Mutating an antibody Fv against a Ruegeria peptidoglycan-binding protein

The target was a peptidoglycan-binding protein from an unclassified Ruegeria, possibly a single domain of it: MTKRTAAEDKARNEEVGLQLDQPTRQRVEETLTRLGYDAGPSDGVFDDRTRTAIRGFQKEWHFVETGYLDEVTFVRLLAIGIY

The starting Fv, numbered sequentially along each chain, was: VH: QVQLQQSGPGLVKPSGTLSLTCAVSGASLSDWQLWSWVRQSPGRGLEWIGGILLGRYTLYSPSLKSRVTMSVDQPKNQFSLHLTSVTAADTAVYYCARRDENDAYWGQGTLVTVSS VL: DIQLTQSPSSLSVSVGDRVTITCRASQAIGYILAWYQQKPGKAPKLLLYAVDKLQSGVPSRFSGSGSGTDFTLTISSLQPEDFATYYCQHNDEHIFFGGGTKVEIK

Structure prediction before any mutation:
Amino acid sequence: MTKRTAAEDKARNEEVGLQLDQPTRQRVEETLTRLGYDAGPSDGVFDDRTRTAIRGFQKEWHFVETGYLDEVTFVRLLAIGIY
Amino acid sequence: QVQLQQSGPGLVKPSGTLSLTCAVSGASLSDWQLWSWVRQSPGRGLEWIGGILLGRYTLYSPSLKSRVTMSVDQPKNQFSLHLTSVTAADTAVYYCARRDENDAYWGQGTLVTVSS
Amino acid sequence: DIQLTQSPSSLSVSVGDRVTITCRASQAIGYILAWYQQKPGKAPKLLLYAVDKLQSGVPSRFSGSGSGTDFTLTISSLQPEDFATYYCQHNDEHIFFGGGTKVEIK
């Protein structure tokens, strides 16, 4: 998909607003990888594989599948990523 | 060393509000850790109530979500539990706690009795 | 949600006995499973994490095993200080505890 929906735009803006630093982005990718999603390299750079992994996570946890870290998605990944 | 010190009243009247505070030393509430409240009733085991992530995000047990709030006092590095509309079923020992990937820290516990 | 069922709920044993406690999850939980020891009047103490990894300072007589839904805590030769209640725990975004197993002197 090359065109973002209004929900995706909103979620993208929420992700920007989190002001994630590189170590935090890396830990998000590591957490997605540990959960079995192909997030690409855990290098703190969110690429298309990262977006696909986030959508997969959102689908499994019954969130809106935007591929971006809205607050609900981010908090859930944070809690799981502790362990 | 991470240490958790609890404070708050041990007796609450029915329909009142249970309020407890956990003072943390040796770590920051803003760390990427879940700072939790857990309770243990005499006839039941351990029950997670909820927690705070990064000093700001709250997660609540679905069974208690309608009656629970938590707050953070950043300058004092303290977090608090507020449980409203209490009944005898809320009588328990309450702990604040943090569990890492390979370690766990617990407060000393506070027995809270809900009684007239 | 996930339920953790421990068995037995209690047992009476002697010093030197081999003790086995089980924890069964209502669905597969991978290996994010911990065991705690709790003595009366005290907070729980972490013994094992990630199924089989000993927390620092925990004696090697404690061991853990299991996968999927069935997990076991073993005490190879019970010592006097091991009389306590033991709990299993699983974490995801919520935290789940087993109902506990009381190990008491015969």

All structures and effects on binding described here were predicted by a model, and none was measured in a laboratory.

The first candidate, VH Y57Q+L59Y, replaced two CDR-H2 residues that lay against target V75, with the tyrosine also reaching E71. Predicted binding was weaker. The complex could not be modelled reliably, so no contacts explained the loss.

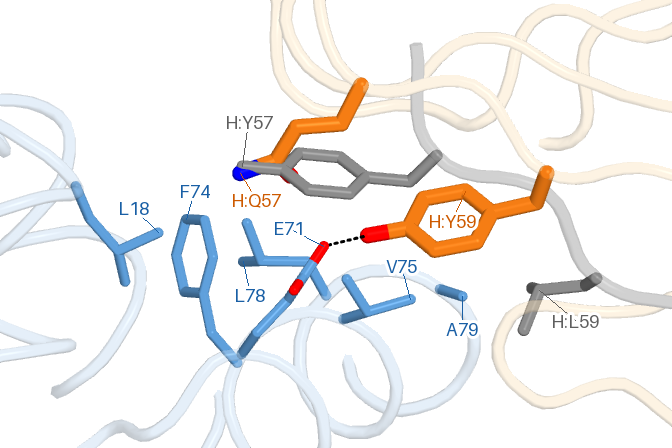
VH Y57Q+L59Y near target E71, F74 and V75, with old side chains gray, new ones orange and target residues blue. Dashes in these pictures mark polar contacts in a single prediction; only those that persist from model to model count as bonds in the text.

VH W32L changed a CDR-H1 tryptophan that contacted target T24, R27, L78 and I82 and hydrogen-bonded to the L78 backbone. It ranked lower. No dependable pose emerged, although leucine would lack the ring's breadth and its hydrogen-bond donor.

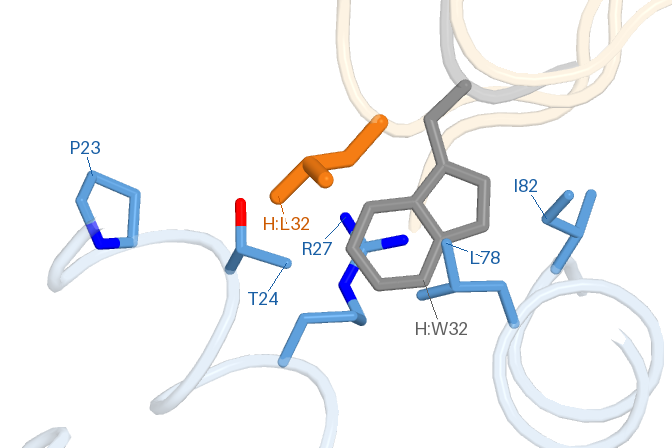
VH W32L near target T24, R27, L78 and I82.

VH Q33A shortened the neighboring glutamine, which only grazed target I82. Predicted binding improved, making this the best design so far. Alanine also only grazed I82, but VH E101 gained a salt bridge to target R27, while VH W32 and VL N91 lost hydrogen bonds to target L78 and Y83, respectively. The benefit was probably indirect.

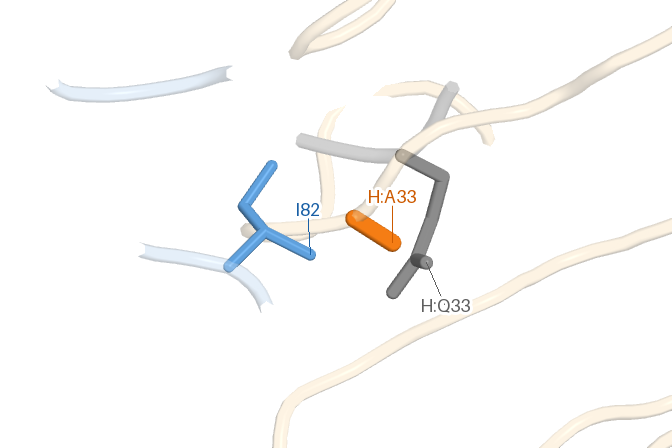
VH Q33A beside target I82.

VL H94Y altered a CDR-L3 residue with no persistent target contact. Predicted binding was essentially unchanged, and the mutation was dropped. Tyrosine likewise found no partner, although VH W32 gained packing and a hydrogen bond with target G81.

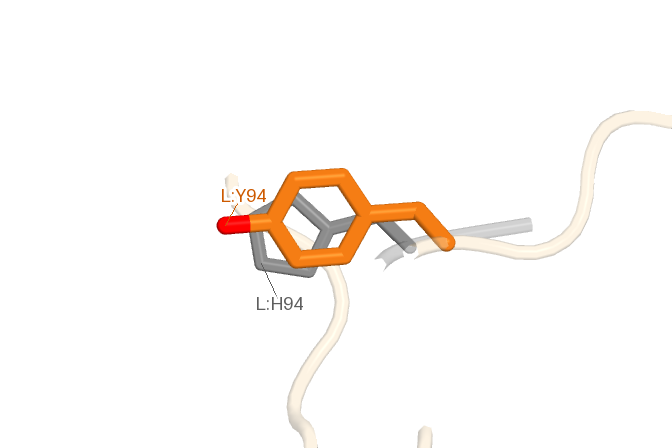
VL H94Y, with no target residue near enough to draw.

VL D92T replaced a CDR-L3 aspartate that brushed target W61, A79 and I80. The result was a predicted loss. Threonine settled against W61, but VH Y57 lost contact with target L78, which may have outweighed the local gain.

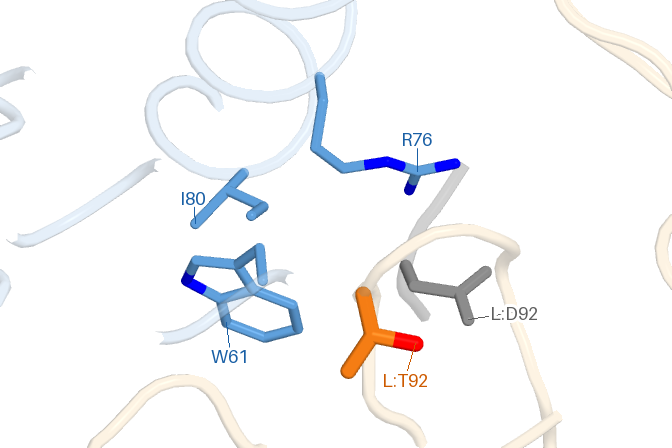
VL D92T near target W61, R76 and I80.

VL N91Y+D92T paired that mutation with replacement of an asparagine that touched target Y83 and hydrogen-bonded to the A79 backbone. The pair ranked higher and was carried forward. VL Y91 lay against target I80 and Y83, VL T92 met R76 and I80, and framework VL Y49 reached Y83. Since D92T alone had been unfavorable, the tyrosine appeared decisive, alone or through the pairing, probably by covering more hydrophobic surface.

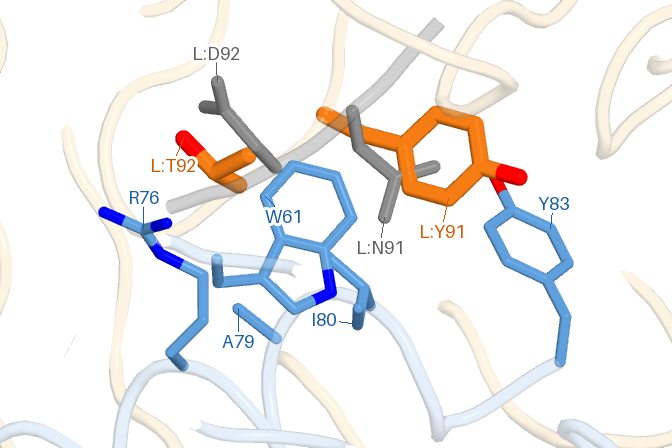
VL N91Y+D92T near target R76, A79, I80 and Y83.

VL Y31F removed the hydroxyl from a CDR-L1 tyrosine resting on target L35 and W61. Predicted binding was reduced. Phenylalanine kept only L35, and VL Y91 lost target I80, suggesting looser packing around both loops in this background.

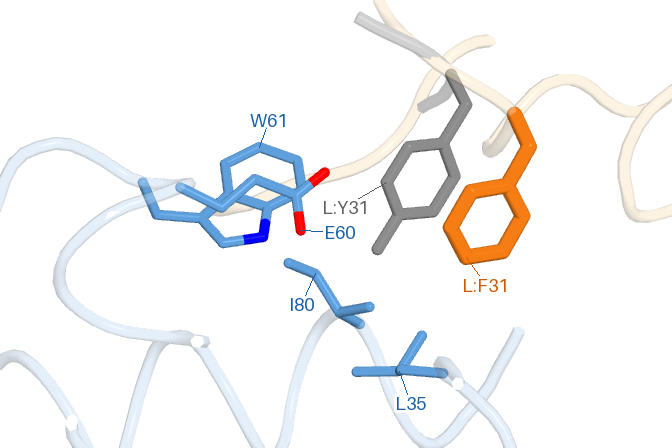
VL Y31F near target L35, E60, W61 and I80.

The next candidate combined VH R99S+E101K with VL I32V+T92I. In CDR-H3, R99 contacted target Y83, while E101 formed a salt bridge with target R27 and a backbone hydrogen bond with I82. VL I32 touched target W61 and I80, and VL T92 touched R76 and I80. A large predicted loss followed. VH S99 scarcely reached the target, and VH K101 exchanged both polar links for contact with Y83. VL V32 kept only I80, while VL I92 met W61 and I80. Weaker CDR-H3 anchoring was a plausible cause, but no mutation was isolated.

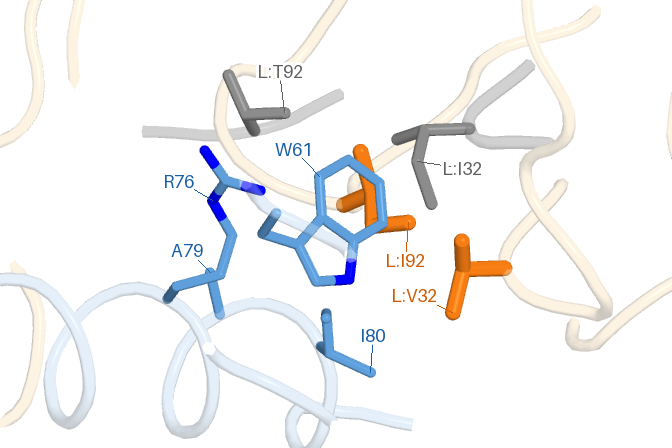
VL I32V+T92I near target W61, R76 and I80.

VH Y57F + VL G30K changed a tyrosine lying across target E71, F74, V75 and L78, and a CDR-L1 glycine without a stable contact. Predicted binding was stronger, and both mutations entered the best design so far. Phenylalanine kept those contacts and added target L18, as suits a largely nonpolar patch. Lysine lay against target E60 and W61, forming a salt bridge with E60 and a hydrogen bond to its backbone. Either change could have supplied the gain.

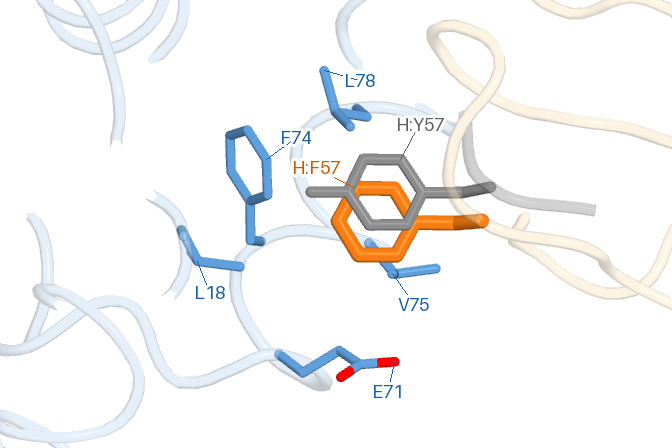
VH Y57F near target L18, E71, F74, V75 and L78.

VH W32L + VL Y31F joined two earlier mutations. The tryptophan now contacted target R27, L78 and I82, and the tyrosine contacted L35. This candidate ranked far lower. Leucine lost I82, while phenylalanine added target R34. Despite new contacts elsewhere, VH F57 lost target L78, and VL K30 and I32 lost W61, suggesting a disturbance across both chains.

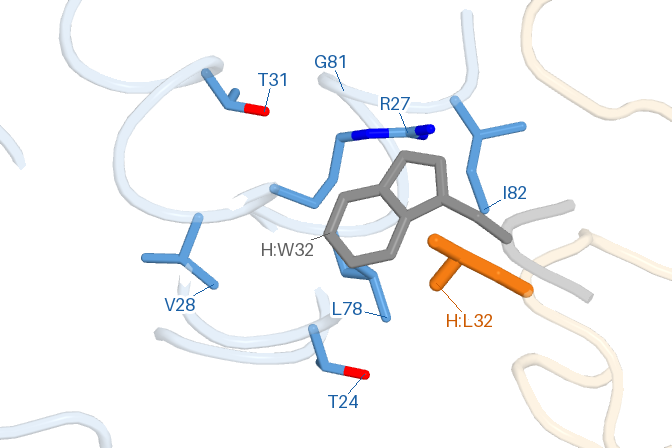
VH W32L near target R27, L78, G81 and I82.

VH W32L was then made alone, removing the same ring from target R27, L78 and I82. Predicted binding was much weaker. Leucine retained R27 and L78, and the same contacts with I82, L78 and W61 disappeared as before. The smaller side chain thus seemed sufficient to unsettle this version of the interface.

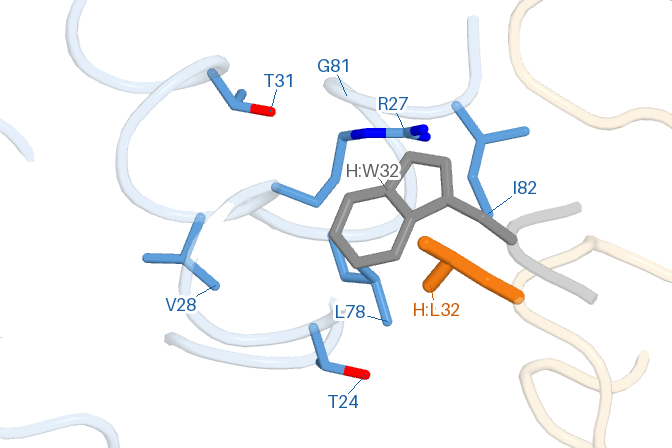
VH W32L near target T24, R27, L78 and I82.

VL H94Y was revisited on the best design so far, where the histidine still had no lasting target contact. This time there was a large predicted loss. Tyrosine made no stable contact either. Among mixed changes elsewhere, VH F57, VL I32 and VL Y49 lost target L78, W61 and Y83, respectively. Nothing at the mutated site explained the result.

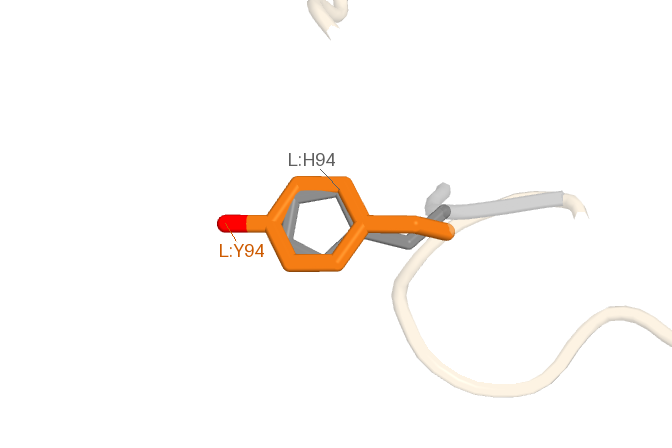
VL H94Y, with no target residue within drawing range.

VL Y91F took the hydroxyl from the ring that lay against target I80 and Y83. It ranked lower. Phenylalanine contacted A79 instead, and VH F57 lost target V75 and L78. The hydroxyl may have helped orient the ring, although it had no modelled hydrogen bond to the target.

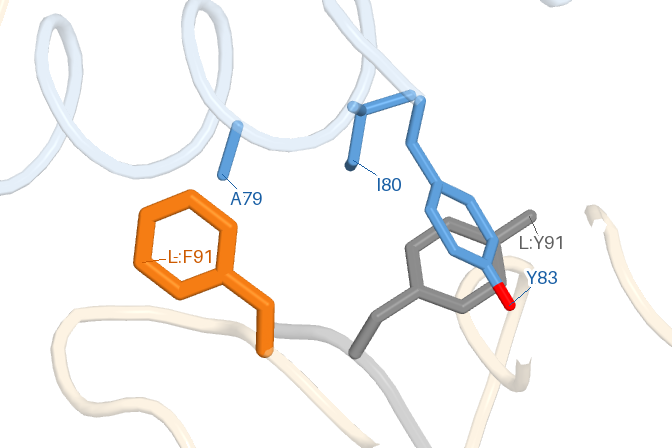
VL Y91F near target A79, I80 and Y83.

Another candidate combined VH A33S+R99N with VL Y31K+Y91S. VH A33 grazed target I82, and VH R99 both contacted and hydrogen-bonded to Y83. VL Y31 touched target L35, and VL Y91 touched I80 and Y83. Predicted binding was sharply reduced. VH S33 still grazed I82, VH N99 and VL S91 kept only packing with Y83, and VL K31 had no stable partner. Losing two aromatic rings probably contributed, though the effects could not be separated.

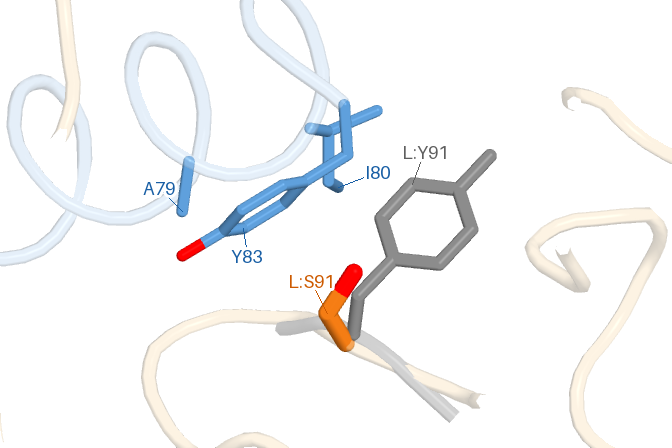
VL Y91S near target A79, I80 and Y83.

VH W32L+E101R was next combined with VL Y31F+I32L. VH W32 contacted target R27, L78 and I82, and VH E101 held its salt bridge to R27 and backbone bond to I82. VL Y31 touched target L35, and VL I32 touched W61 and I80. The combination gave a predicted gain and was kept. VH R101 preserved the backbone bond, lay against R27 and formed a salt bridge with target E30, despite the nearby positive charges of R27 and R34. VH L32 met target T24, R27 and L78, while VH L53 reached I82. VL F31 added R34, and VL L32 kept W61 and I80. Because W32L and Y31F had been unfavorable together, VH E101R, VL I32L or both apparently compensated.

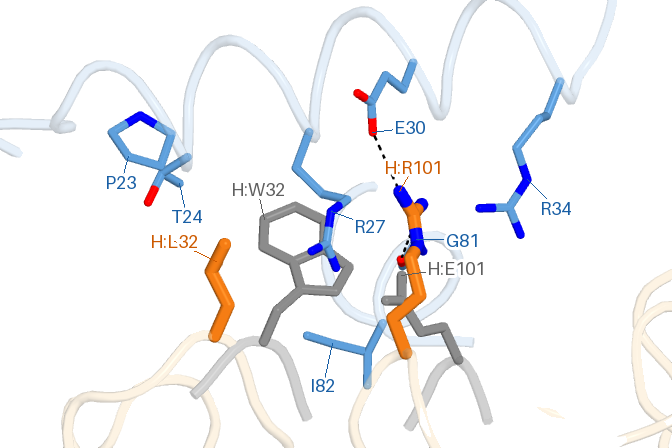
VH W32L+E101R near target T24, R27, E30, R34 and I82.

VH F57G+R101N replaced the ring contacting target L18, E71, F74 and V75, and the arginine engaging target R27, E30 and I82. Predicted binding was far weaker, and the Fv could not be placed reliably. Removing hydrophobic packing and a salt bridge together was a likely cause.

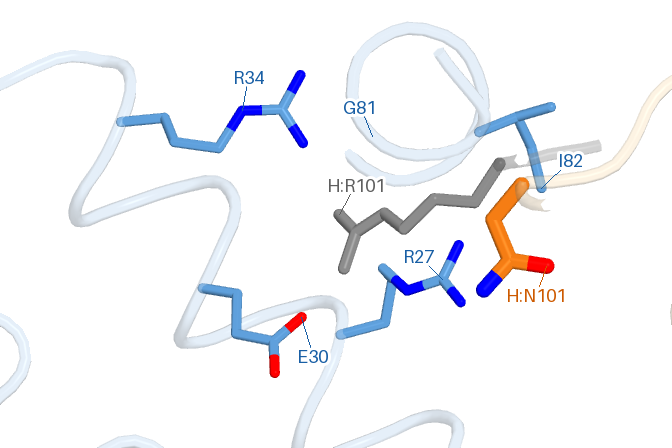
VH R101N laid onto the earlier design's pose, near target R27, E30, R34 and I82.

The best design overall carried VH W32L+Q33A+Y57F+E101R and VL G30K+Y31F+I32L+N91Y+D92T. It had a confidently predicted interface and ranked far higher than the start: VH: QVQLQQSGPGLVKPSGTLSLTCAVSGASLSDLALWSWVRQSPGRGLEWIGGILLGRFTLYSPSLKSRVTMSVDQPKNQFSLHLTSVTAADTAVYYCARRDRNDAYWGQGTLVTVSS VL: DIQLTQSPSSLSVSVGDRVTITCRASQAIKFLLAWYQQKPGKAPKLLLYAVDKLQSGVPSRFSGSGSGTDFTLTISSLQPEDFATYYCQHYTEHIFFGGGTKVEIK

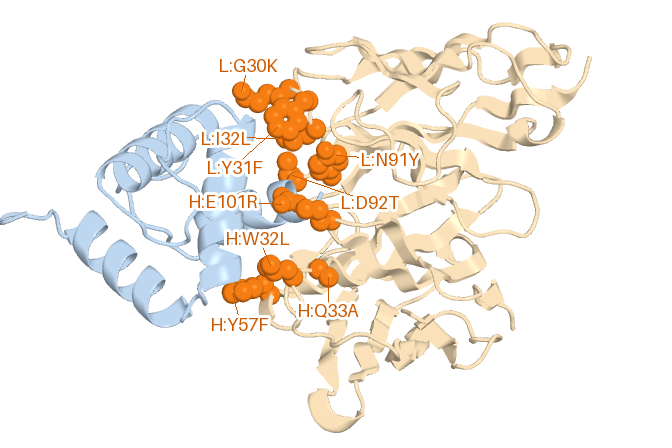
The final complex, with the target pale blue, the Fv pale orange and side chains differing from the start as orange spheres.

Overall, the predictions favored hydrophobic coverage of the target from F74 to Y83. VH L53, L54, L59 and an aromatic residue at VH 57 covered the patch around target V75 and L78. Tyrosine at VL 91 covered target I80 and Y83, and leucine or isoleucine at VL 32 spanned W61 and I80. Around this core, the favored design paired VL K30 with target E60, VL E93 with target R76 and VH R101 with target E30. It also kept VH R99 against target Y83, a ring at VL 31 against target L35, and a small alanine at VH 33.

The predictions disfavored candidates that removed the rings at VH 57, VL 31 or VL 91 or shortened VH R99, although those changes came only in combinations. VL Y91F was unfavorable alone, and VL H94Y was at best neutral. VH W32L, VL Y31F and VL D92T were favored only with suitable accompanying mutations.